# Substitutions in an antibody Fv directed at an archaeal ArsR regulator

The target is an archaeal transcriptional regulator of the ArsR family, and the binder is an antibody Fv.

Target sequence: MSRKHRKTYREIRQLILDAFDSGERTVNDIAQTTGLTWRTVNLHLIYLLGTQKIEPVFISSYVKIYRKKTEPAKTISGGRR

Starting Fv: VH: QVHLEESGGGLVKPGGSLRLSCVASGFDFSEYAMSWIRQAPGKGLEWLSYISSSGYITSNADSMKGRFTISRDNARSSLYLQVHSLRVEDTAVYYCARLPGDSRGSSKQFEHWGQGTLVTVSS VL: QSALTQPPSASGTPGQRVTISCSGSSSNIGRYDVHWYQQLPGTAPKLLIYSNNNRASGVPDRFSGSRSGTSASLAISGLRSEDEADYYCAAQDNGGTKWVFGTGTKVTVL

The predicted pose of the binder on its target:
Amino acid sequence: MSRKHRKTYREIRQLILDAFDSGERTVNDIAQTTGLTWRTVNLHLIYLLGTQKIEPVFISSYVKIYRKKTEPAKTISGGRR
Amino acid sequence: QVHLEESGGGLVKPGGSLRLSCVASGFDFSEYAMSWIRQAPGKGLEWLSYISSSGYITSNADSMKGRFTISRDNARSSLYLQVHSLRVEDTAVYYCARLPGDSRGSSKQFEHWGQGTLVTVSS
Amino acid sequence: QSALTQPPSASGTPGQRVTISCSGSSSNIGRYDVHWYQQLPGTAPKLLIYSNNNRASGVPDRFSGSRSGTSASLAISGLRSEDEADYYCAAQDNGGTKWVFGTGTKVTVL
Repeated sequence: MSRKHRKTYREIRQLILDAFDSGERTVNDIAQTTGLTWRTVNLHLIYLLGTQKIEPVFISSYVKIYRKKTEPAKTISGGRR
Repeated sequence: QVHLEESGGGLVKPGGSLRLSCVASGFDFSEYAMSWIRQAPGKGLEWLSYISSSGYITSNADSMKGRFTISRDNARSSLYLQVHSLRVEDTAVYYCARLPGDSRGSSKQFEHWGQGTLVTVSS
Repeated sequence: QSALTQPPSASGTPGQRVTISCSGSSSNIGRYDVHWYQQLPGTAPKLLIYSNNNRASGVPDRFSGSRSGTSASLAISGLRSEDEADYYCAAQDNGGTKWVFGTGTKVTVL
């Protein structure tokens, strides 16, 4: 059964971001959870890192672990009345 | 205050269907993953289903595969569980519960629960 | 999707220490943190201990938890009559998008 439409880059990035809802993830964890290829996951992780949606937890030559970035700054620094 | 309120339970005959709802307030619902958990009378807790914050990822307990469908409507701050082909053993209180919204320090899994909605399956 | 194994009951007199075991496998407790829930009669469960050994807000320090290998333990020191409740452990399973609860332990204060 083939899909009727392709996911947009925004949809793929949200799917990857959703995969972090249940904890820290390696690239392989994200690929398995999302059904995306390792290459597609890495491509979009670069974007999510650059836009500060995720952050690294542990980086080595053969494993990279990331997590979703906390958003407390919106509440604290956002012009309190 | 974080508040979750389930509804849609009731009496149903075997083979019937129900749609359970959970309305959320007091937090940004769209940033949190959610689960359904049930408890049969006099029995323990049983995890049923999970849905990610944007709804792109779902997971069900293997024993419930194909009969239960989790969904969410973030615009209405609402979580749903569609239950089909109900059996007497599905008689339980059904809870919705919130999972952490941030993965770093939000290890407080199922910190907030609704009060439950009773589903009774009986001929 | 086997439940985590807990003793069905535990009891003590006021002031005593009660422990509740929670036994799992390499796919759940062996990889993921354990959380504990208290359920008073007629109420929804309440988060008690999260991430193995952290007390939830408002939980007295007489409640403590630990995790080792594929097992976890909840301890209640200085047992009080209000601790009479059902207690459940829980953990993620199989890649982290599934959850499993323990079978539950009824704590009775004698």

The site spans a helical face carrying Gln14, Leu15, Asp18 and Asp21, the Ser22–Arg25 loop, nearby Thr33, and strand residues Glu55, Arg67 and Lys68. All structures and binding effects are predictions; none of these antibodies was made or assayed.

Numbering is sequential along each chain. Binder residues are labelled heavy or light, and unlabelled residues belong to the target. Each mutant is built on and compared with the reference, the best design so far, initially the starting Fv.

## CDR-H2 and the CDR3 loops

Heavy p.Ser53Thr + light p.Gly95Tyr is predicted to be neutral, and the reference stands. Heavy Thr53 keeps the serine's hydrogen bonding to Asp21 and adds packing there, but loses the bond to Asp18. Light Tyr95 trades a backbone hydrogen bond to Arg25 for packing on Gln32. Gains and losses may cancel.

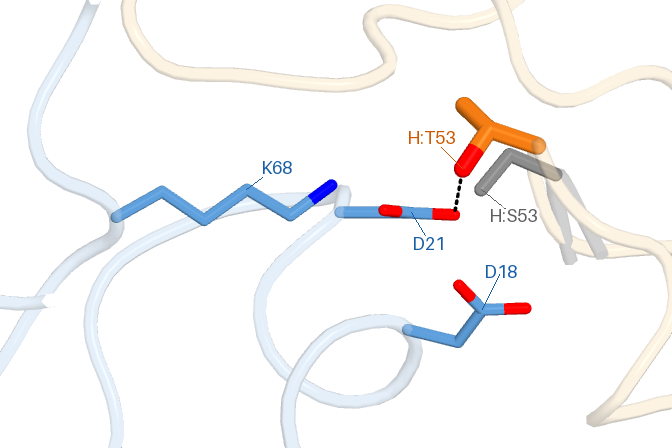
Heavy p.Ser53Thr beside Asp18 and Asp21, with the old side chain gray, the new one orange and target residues blue. Throughout, dashed lines are the polar contacts of just the one model drawn; some don't hold up in repeat predictions, and the text doesn't count them.

With heavy p.Tyr56Asn + heavy p.Ser103Pro, the modelled interface deteriorates. Heavy Tyr56 lies against Gln14, Leu15 and Asp18, whereas asparagine only hydrogen-bonds to Asp18. Heavy Pro103 packs on Lys68 but lacks the hydroxyl for the serine's bond to that residue's backbone. Heavy Ser53 and Ser54 also lose hydrogen bonds to the helix.

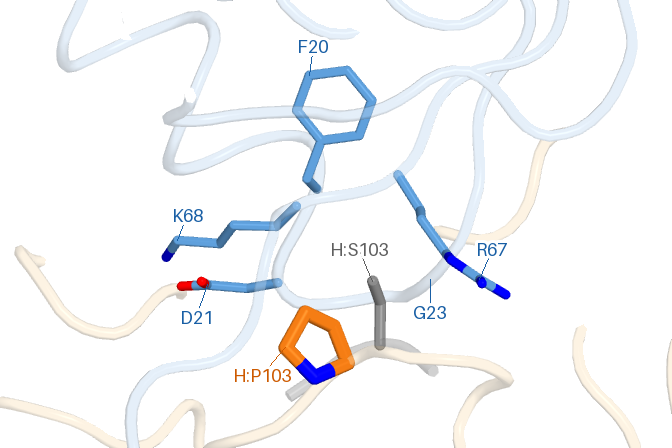
Heavy p.Ser103Pro near Gly23, Arg67 and Lys68.

Heavy p.Arg104Lys + light p.Thr97Glu is predicted to be beneficial and becomes the reference. Heavy Lys104, like the arginine, packs on the similarly charged Arg67. Light Thr97 only grazes the target, while the longer glutamate packs on Thr33 and hydrogen-bonds to it. That contact is a plausible source of the gain, although neither substitution is tested alone.

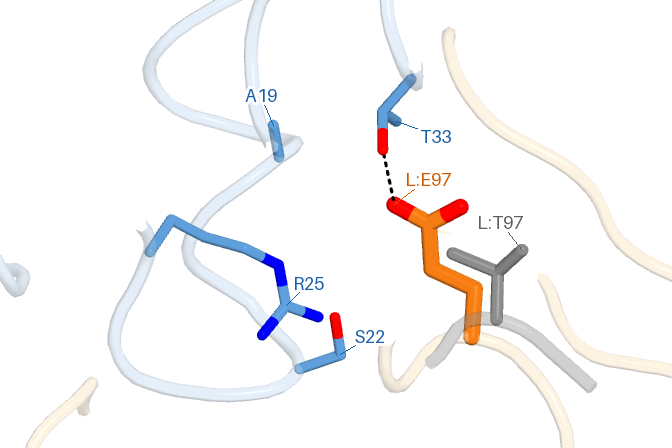
Light p.Thr97Glu near Ser22, Arg25 and Thr33.

## Heavy residues 55–57 along the helix

The modelled interface deteriorates with heavy p.Tyr56Arg + light p.Ser57Gln. Heavy Arg56 still covers Gln14 and Leu15 but loses contact with Asp18, despite their opposite charges, and the backbone bond from heavy Gly55 to Asp18 also disappears. Light residue 57 makes no stable contact in either form, which points to the lost tyrosine as the likelier cause.

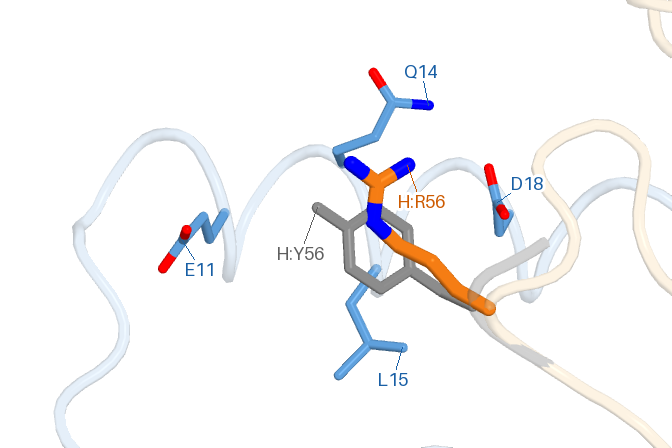
Heavy p.Tyr56Arg beside Gln14, Leu15 and Asp18.

Heavy p.Tyr50Phe + heavy p.Tyr56Glu is predicted to be strongly deleterious. No reliable complex emerges, so only the former contacts can guide interpretation. Heavy Tyr50 is marginal to the interface, whereas glutamate at heavy 56 replaces a packed ring with a negative charge that Asp18 may repel.

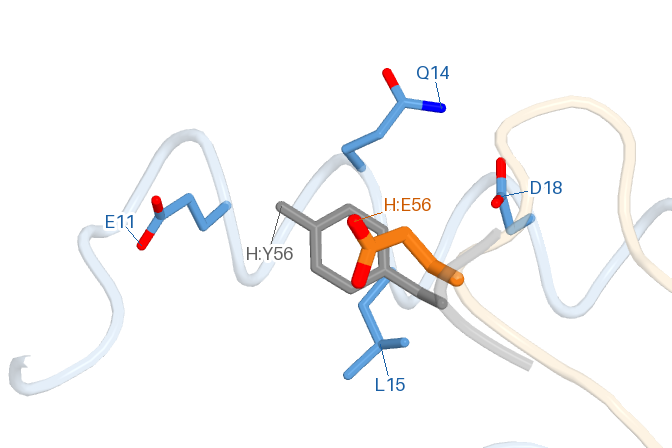
Heavy p.Tyr56Glu with Glu11, Gln14, Leu15 and Asp18.

For heavy p.Ile57Lys + heavy p.Ser103Leu, the modelled interface deteriorates sharply and the binding mode is uncertain. Heavy Ile57 packs against Leu15, Asp18, Ala19 and Thr33, a partly nonpolar patch that may disfavor a charged amine. Heavy Ser103 contacts the target only lightly in this reference, but leucine could crowd it.

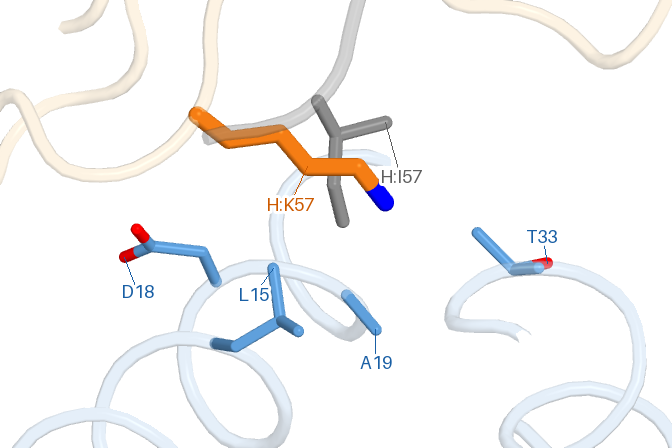
Heavy p.Ile57Lys beside Leu15, Ala19 and Thr33.

Heavy p.Gly55Glu + heavy p.Lys108Trp has a large deleterious effect in the prediction, leaving no dependable placement of the Fv. Heavy Gly55 binds Asp18 through its backbone, and glutamate could both strain the loop and repel the aspartate. Heavy Lys108 has no persistent target contact, though tryptophan might disturb CDR-H3 itself.

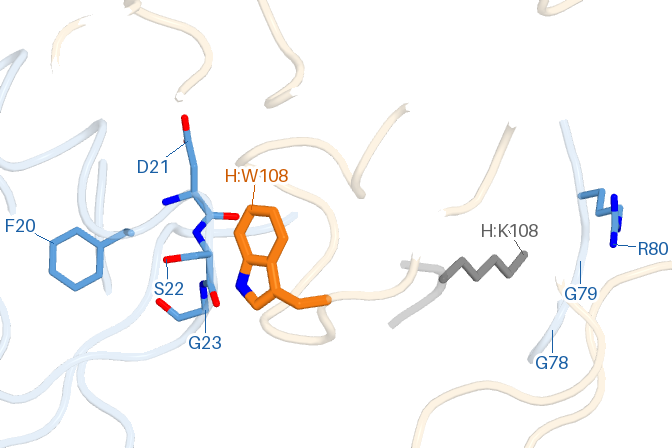
Heavy p.Lys108Trp, overlaid on the reference pose, with Phe20, Asp21 and Ser22.

## Heavy residues 53 and 54 around Asp18

Heavy p.Ser54Leu + heavy p.Gly101Tyr is predicted to be highly deleterious, with no convincing bound arrangement. Leucine cannot reproduce the side-chain hydrogen bonds of heavy Ser54 to Gln14 and Asp18, and tyrosine adds bulk where heavy Gly101 skims Asp21 and Lys68. Their contributions cannot be separated.

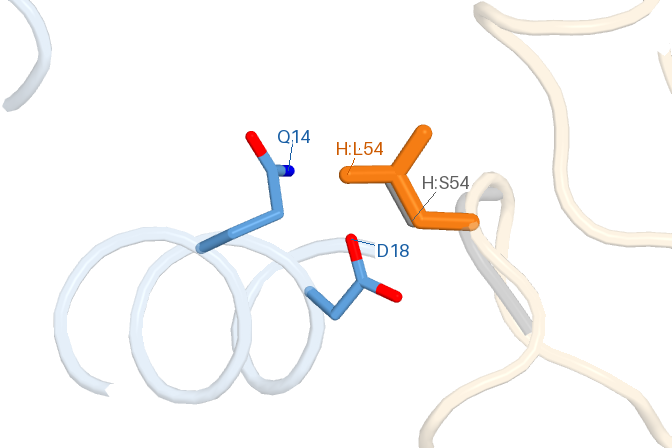
Heavy p.Ser54Leu, superposed on the reference pose, beside Gln14 and Asp18.

The modelled interface deteriorates severely with heavy p.Tyr50Leu + heavy p.Ser53Tyr, and the docking becomes unreliable. Heavy Ser53 bridges Asp18 and Asp21 with hydrogen bonds, in a space that apparently admits threonine but may exclude a ring. Leucine at heavy 50 could also weaken support for the loop.

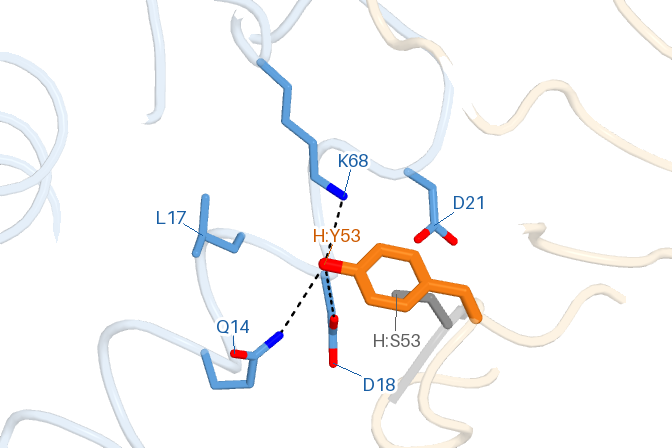
Heavy p.Ser53Tyr with Leu17, Asp18 and Asp21.

Heavy p.Ser54Asn + heavy p.Ile57His is predicted to be strongly deleterious and yields no trustworthy complex. Asparagine can hydrogen-bond, but with a different geometry from serine. Histidine puts a polar ring where heavy Ile57 provides aliphatic packing, possibly a poor match for that patch.

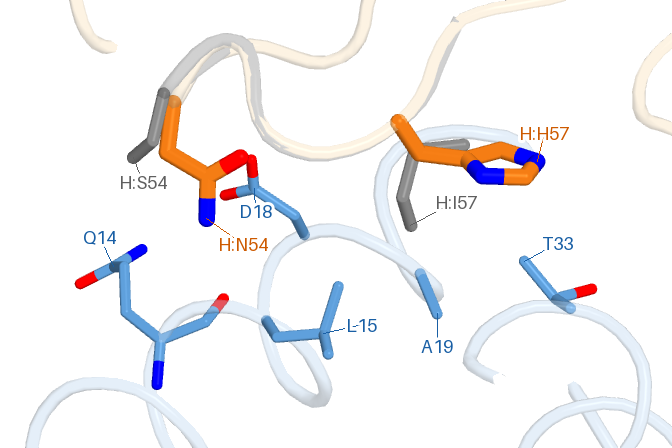
Heavy p.Ile57His + heavy p.Ser54Asn, placed on the reference pose, with Gln14, Leu15, Asp18 and Thr33.

With heavy p.Ala33Phe + heavy p.Ser54Thr, the modelled interface deteriorates greatly and its geometry is unresolved. Heavy Ala33 sits at the edge of Asp21, where phenylalanine may not fit. Threonine retains a hydroxyl at heavy 54, but its branch could hinder the approach to Asp18.

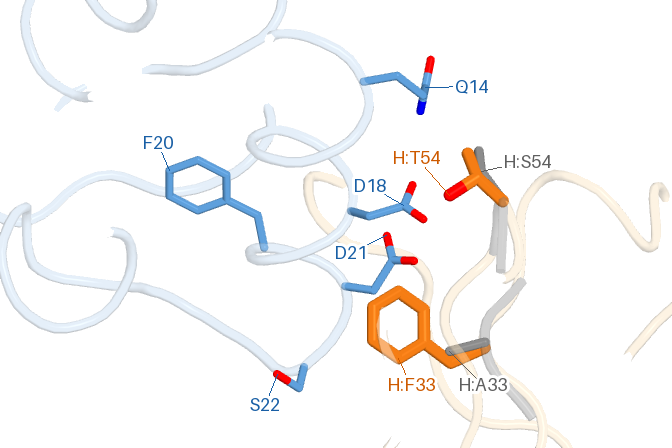
Heavy p.Ser54Thr + heavy p.Ala33Phe, overlaid on the reference pose, near Gln14, Asp18 and Asp21.

Heavy p.Ser54Tyr + heavy p.Ser103Gly is predicted to be beneficial, and both substitutions join the reference. Heavy Tyr54 gives up the serine's side-chain hydrogen bonds but keeps the packing on Gln14 and the backbone bond to Asp18. Those side-chain bonds are therefore dispensable here, and their loss alone may not explain the earlier results at this position.

Heavy Gly103 replaces glancing contacts with a backbone-to-backbone hydrogen bond to Asp21, perhaps because glycine allows a closer approach. The Fv shifts: light Gly95 regains its bond to Arg25, and light Glu97 loses its bond to Thr33.

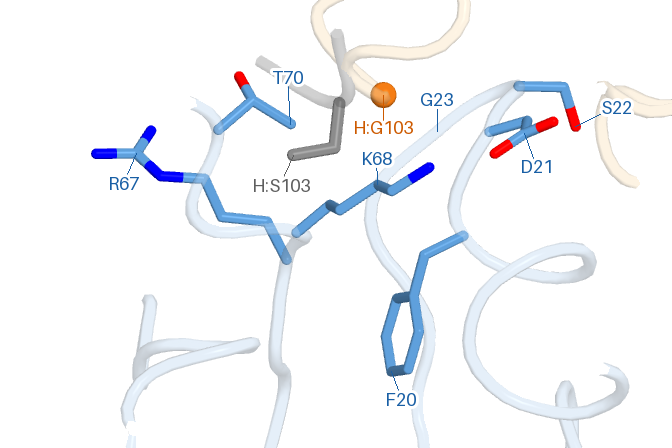
Heavy p.Ser103Gly near Asp21, Gly23 and Lys68.

## The Ser22 loop and adjacent strands

The modelled interface deteriorates with heavy p.Tyr50Gln + light p.Gly96Met. Heavy Tyr50 now packs on Ser22, a contact that glutamine largely forfeits. Light Met96 keeps its backbone bond to Ser22 and adds packing on Ser22, Gly23 and Arg25, but light Gln92 and Gly95 lose their hydrogen bonds to this loop. The added packing apparently does not compensate.

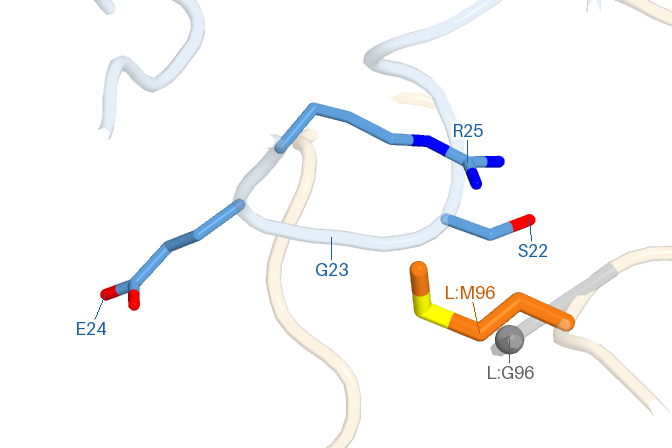
Light p.Gly96Met beside Ser22, Gly23 and Arg25.

For heavy p.Lys104Arg + light p.Gln92Arg, the modelled interface improves, giving a new reference. Heavy Lys104 only brushes Thr70, whereas the restored arginine forms a salt bridge with Glu55, hydrogen-bonds to the Lys68 backbone and packs on Arg67 despite their like charges. The starting arginine lacked this salt bridge, so its value probably depends on the shifted pose. Light Arg92 packs on Ser22 instead of hydrogen-bonding to its backbone, and light Gly96 loses its bond there.

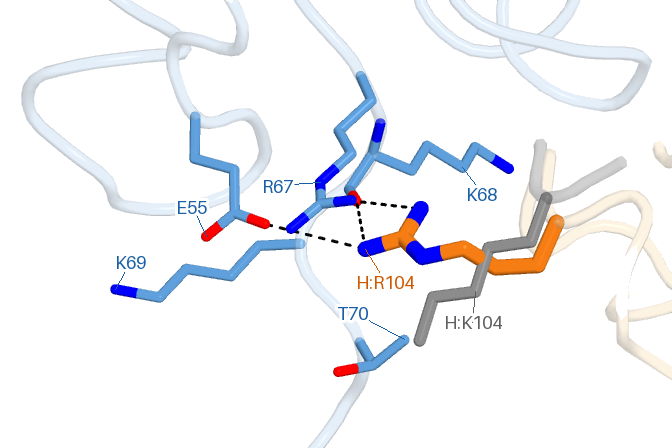
Heavy p.Lys104Arg with Glu55, Arg67 and Lys68.

## Heavy Tyr56 and the Leu15 surface

Heavy p.Tyr56Asp + light p.Glu97Ser is predicted to be severely deleterious, and no credible complex is obtained. Aspartate removes the ring and brings negative charge toward Asp18. Serine removes the salt bridge that light Glu97 now makes with Arg25. Either loss could matter.

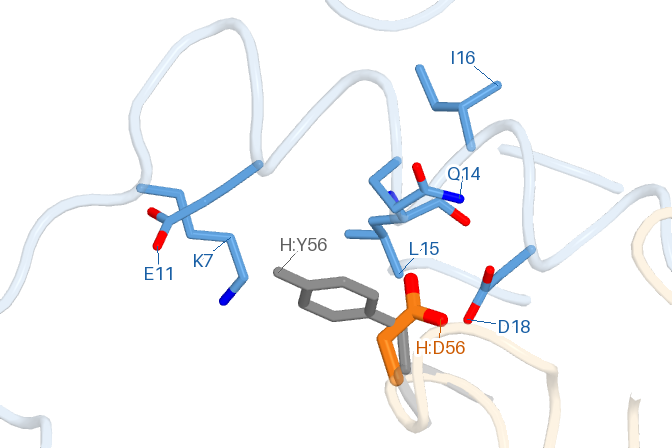
Heavy p.Tyr56Asp, superposed on the reference pose, with Gln14, Leu15 and Asp18.

With heavy p.Tyr56His + heavy p.Gly101Tyr, the modelled interface deteriorates. The smaller ring of heavy His56 retains Leu15 and Asp18 but no longer packs on Gln14. Heavy Tyr101 keeps a backbone bond to Lys68 and adds packing on Thr70, Glu71 and Pro72, yet heavy Gly103 loses its bond to Asp21. Peripheral gains seem not to offset central losses.

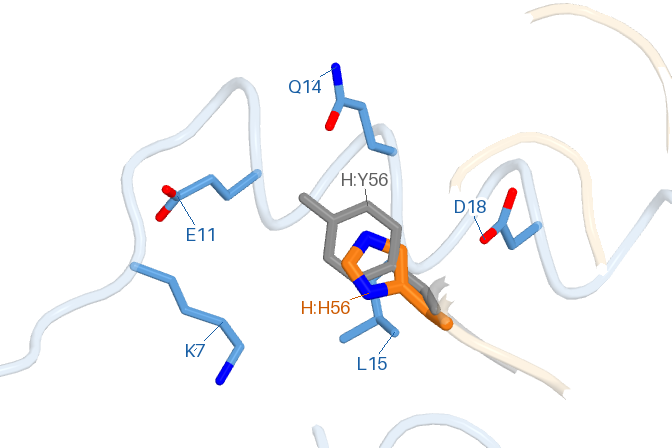
Heavy p.Tyr56His beside Gln14, Leu15 and Asp18.

Heavy p.Tyr56Arg + heavy p.Ile57Val is predicted to be strongly deleterious, leaving the Fv without a well-defined position. Arginine again replaces the ring, while valine shortens a side chain that packs on Asp18 and Thr33. Altering both neighbors may remove too much packing, although the reference also differs from that of the earlier arginine mutant.

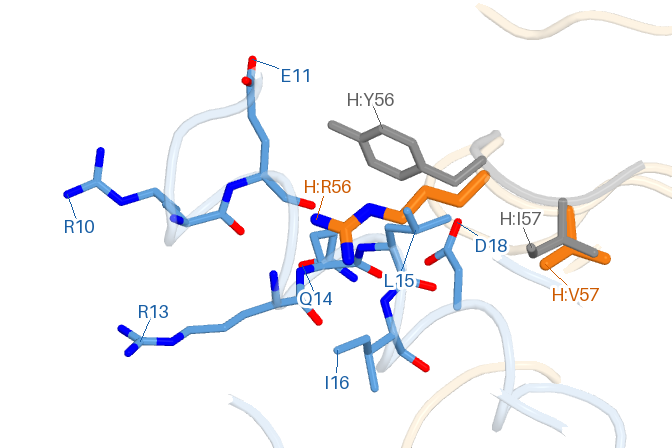
Heavy p.Tyr56Arg + heavy p.Ile57Val, placed on the reference pose, with Gln14, Leu15 and Asp18.

## What the target asks of a binder

The best design carries heavy p.Ser54Tyr + heavy p.Ser103Gly + light p.Gln92Arg + light p.Thr97Glu, with heavy Arg104 restored. Its interface is confidently modelled and predicted to be far better than the starting one.

Final Fv: VH: QVHLEESGGGLVKPGGSLRLSCVASGFDFSEYAMSWIRQAPGKGLEWLSYISSYGYITSNADSMKGRFTISRDNARSSLYLQVHSLRVEDTAVYYCARLPGDGRGSSKQFEHWGQGTLVTVSS VL: QSALTQPPSASGTPGQRVTISCSGSSSNIGRYDVHWYQQLPGTAPKLLIYSNNNRASGVPDRFSGSRSGTSASLAISGLRSEDEADYYCAARDNGGEKWVFGTGTKVTVL

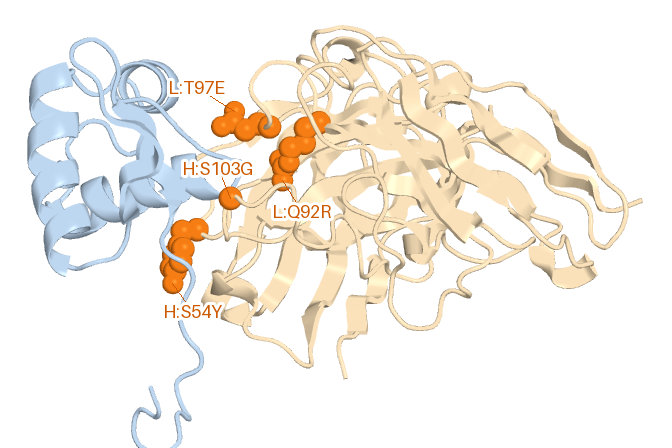
The final complex, with the target pale blue, the binder pale orange and side chains that differ from the start as orange spheres.

The predictions favor a CDR-H2 that encloses Asp18, using small hydroxyl side chains at heavy 52 and 53 and backbone hydrogen bonds from heavy 54–56. Heavy Tyr54 packs on Gln14, heavy Tyr56 covers Gln14 and Leu15, and heavy Ile57 reaches Thr33. Elsewhere they favor glycine at heavy 103 against Asp21, arginine at heavy 104 opposite Glu55, and glutamate at light 97 opposite Arg25, with light Arg92 resting on Ser22.

Because all substitutions are paired, individual preferences remain inferences. The predictions argue most consistently against replacing heavy Tyr56 or Ile57, or placing acidic side chains near Asp18. They also discourage bulk at heavy 33, 53 and 101, and extra packing gained at the expense of existing hydrogen bonds to Asp21 and the Ser22 loop.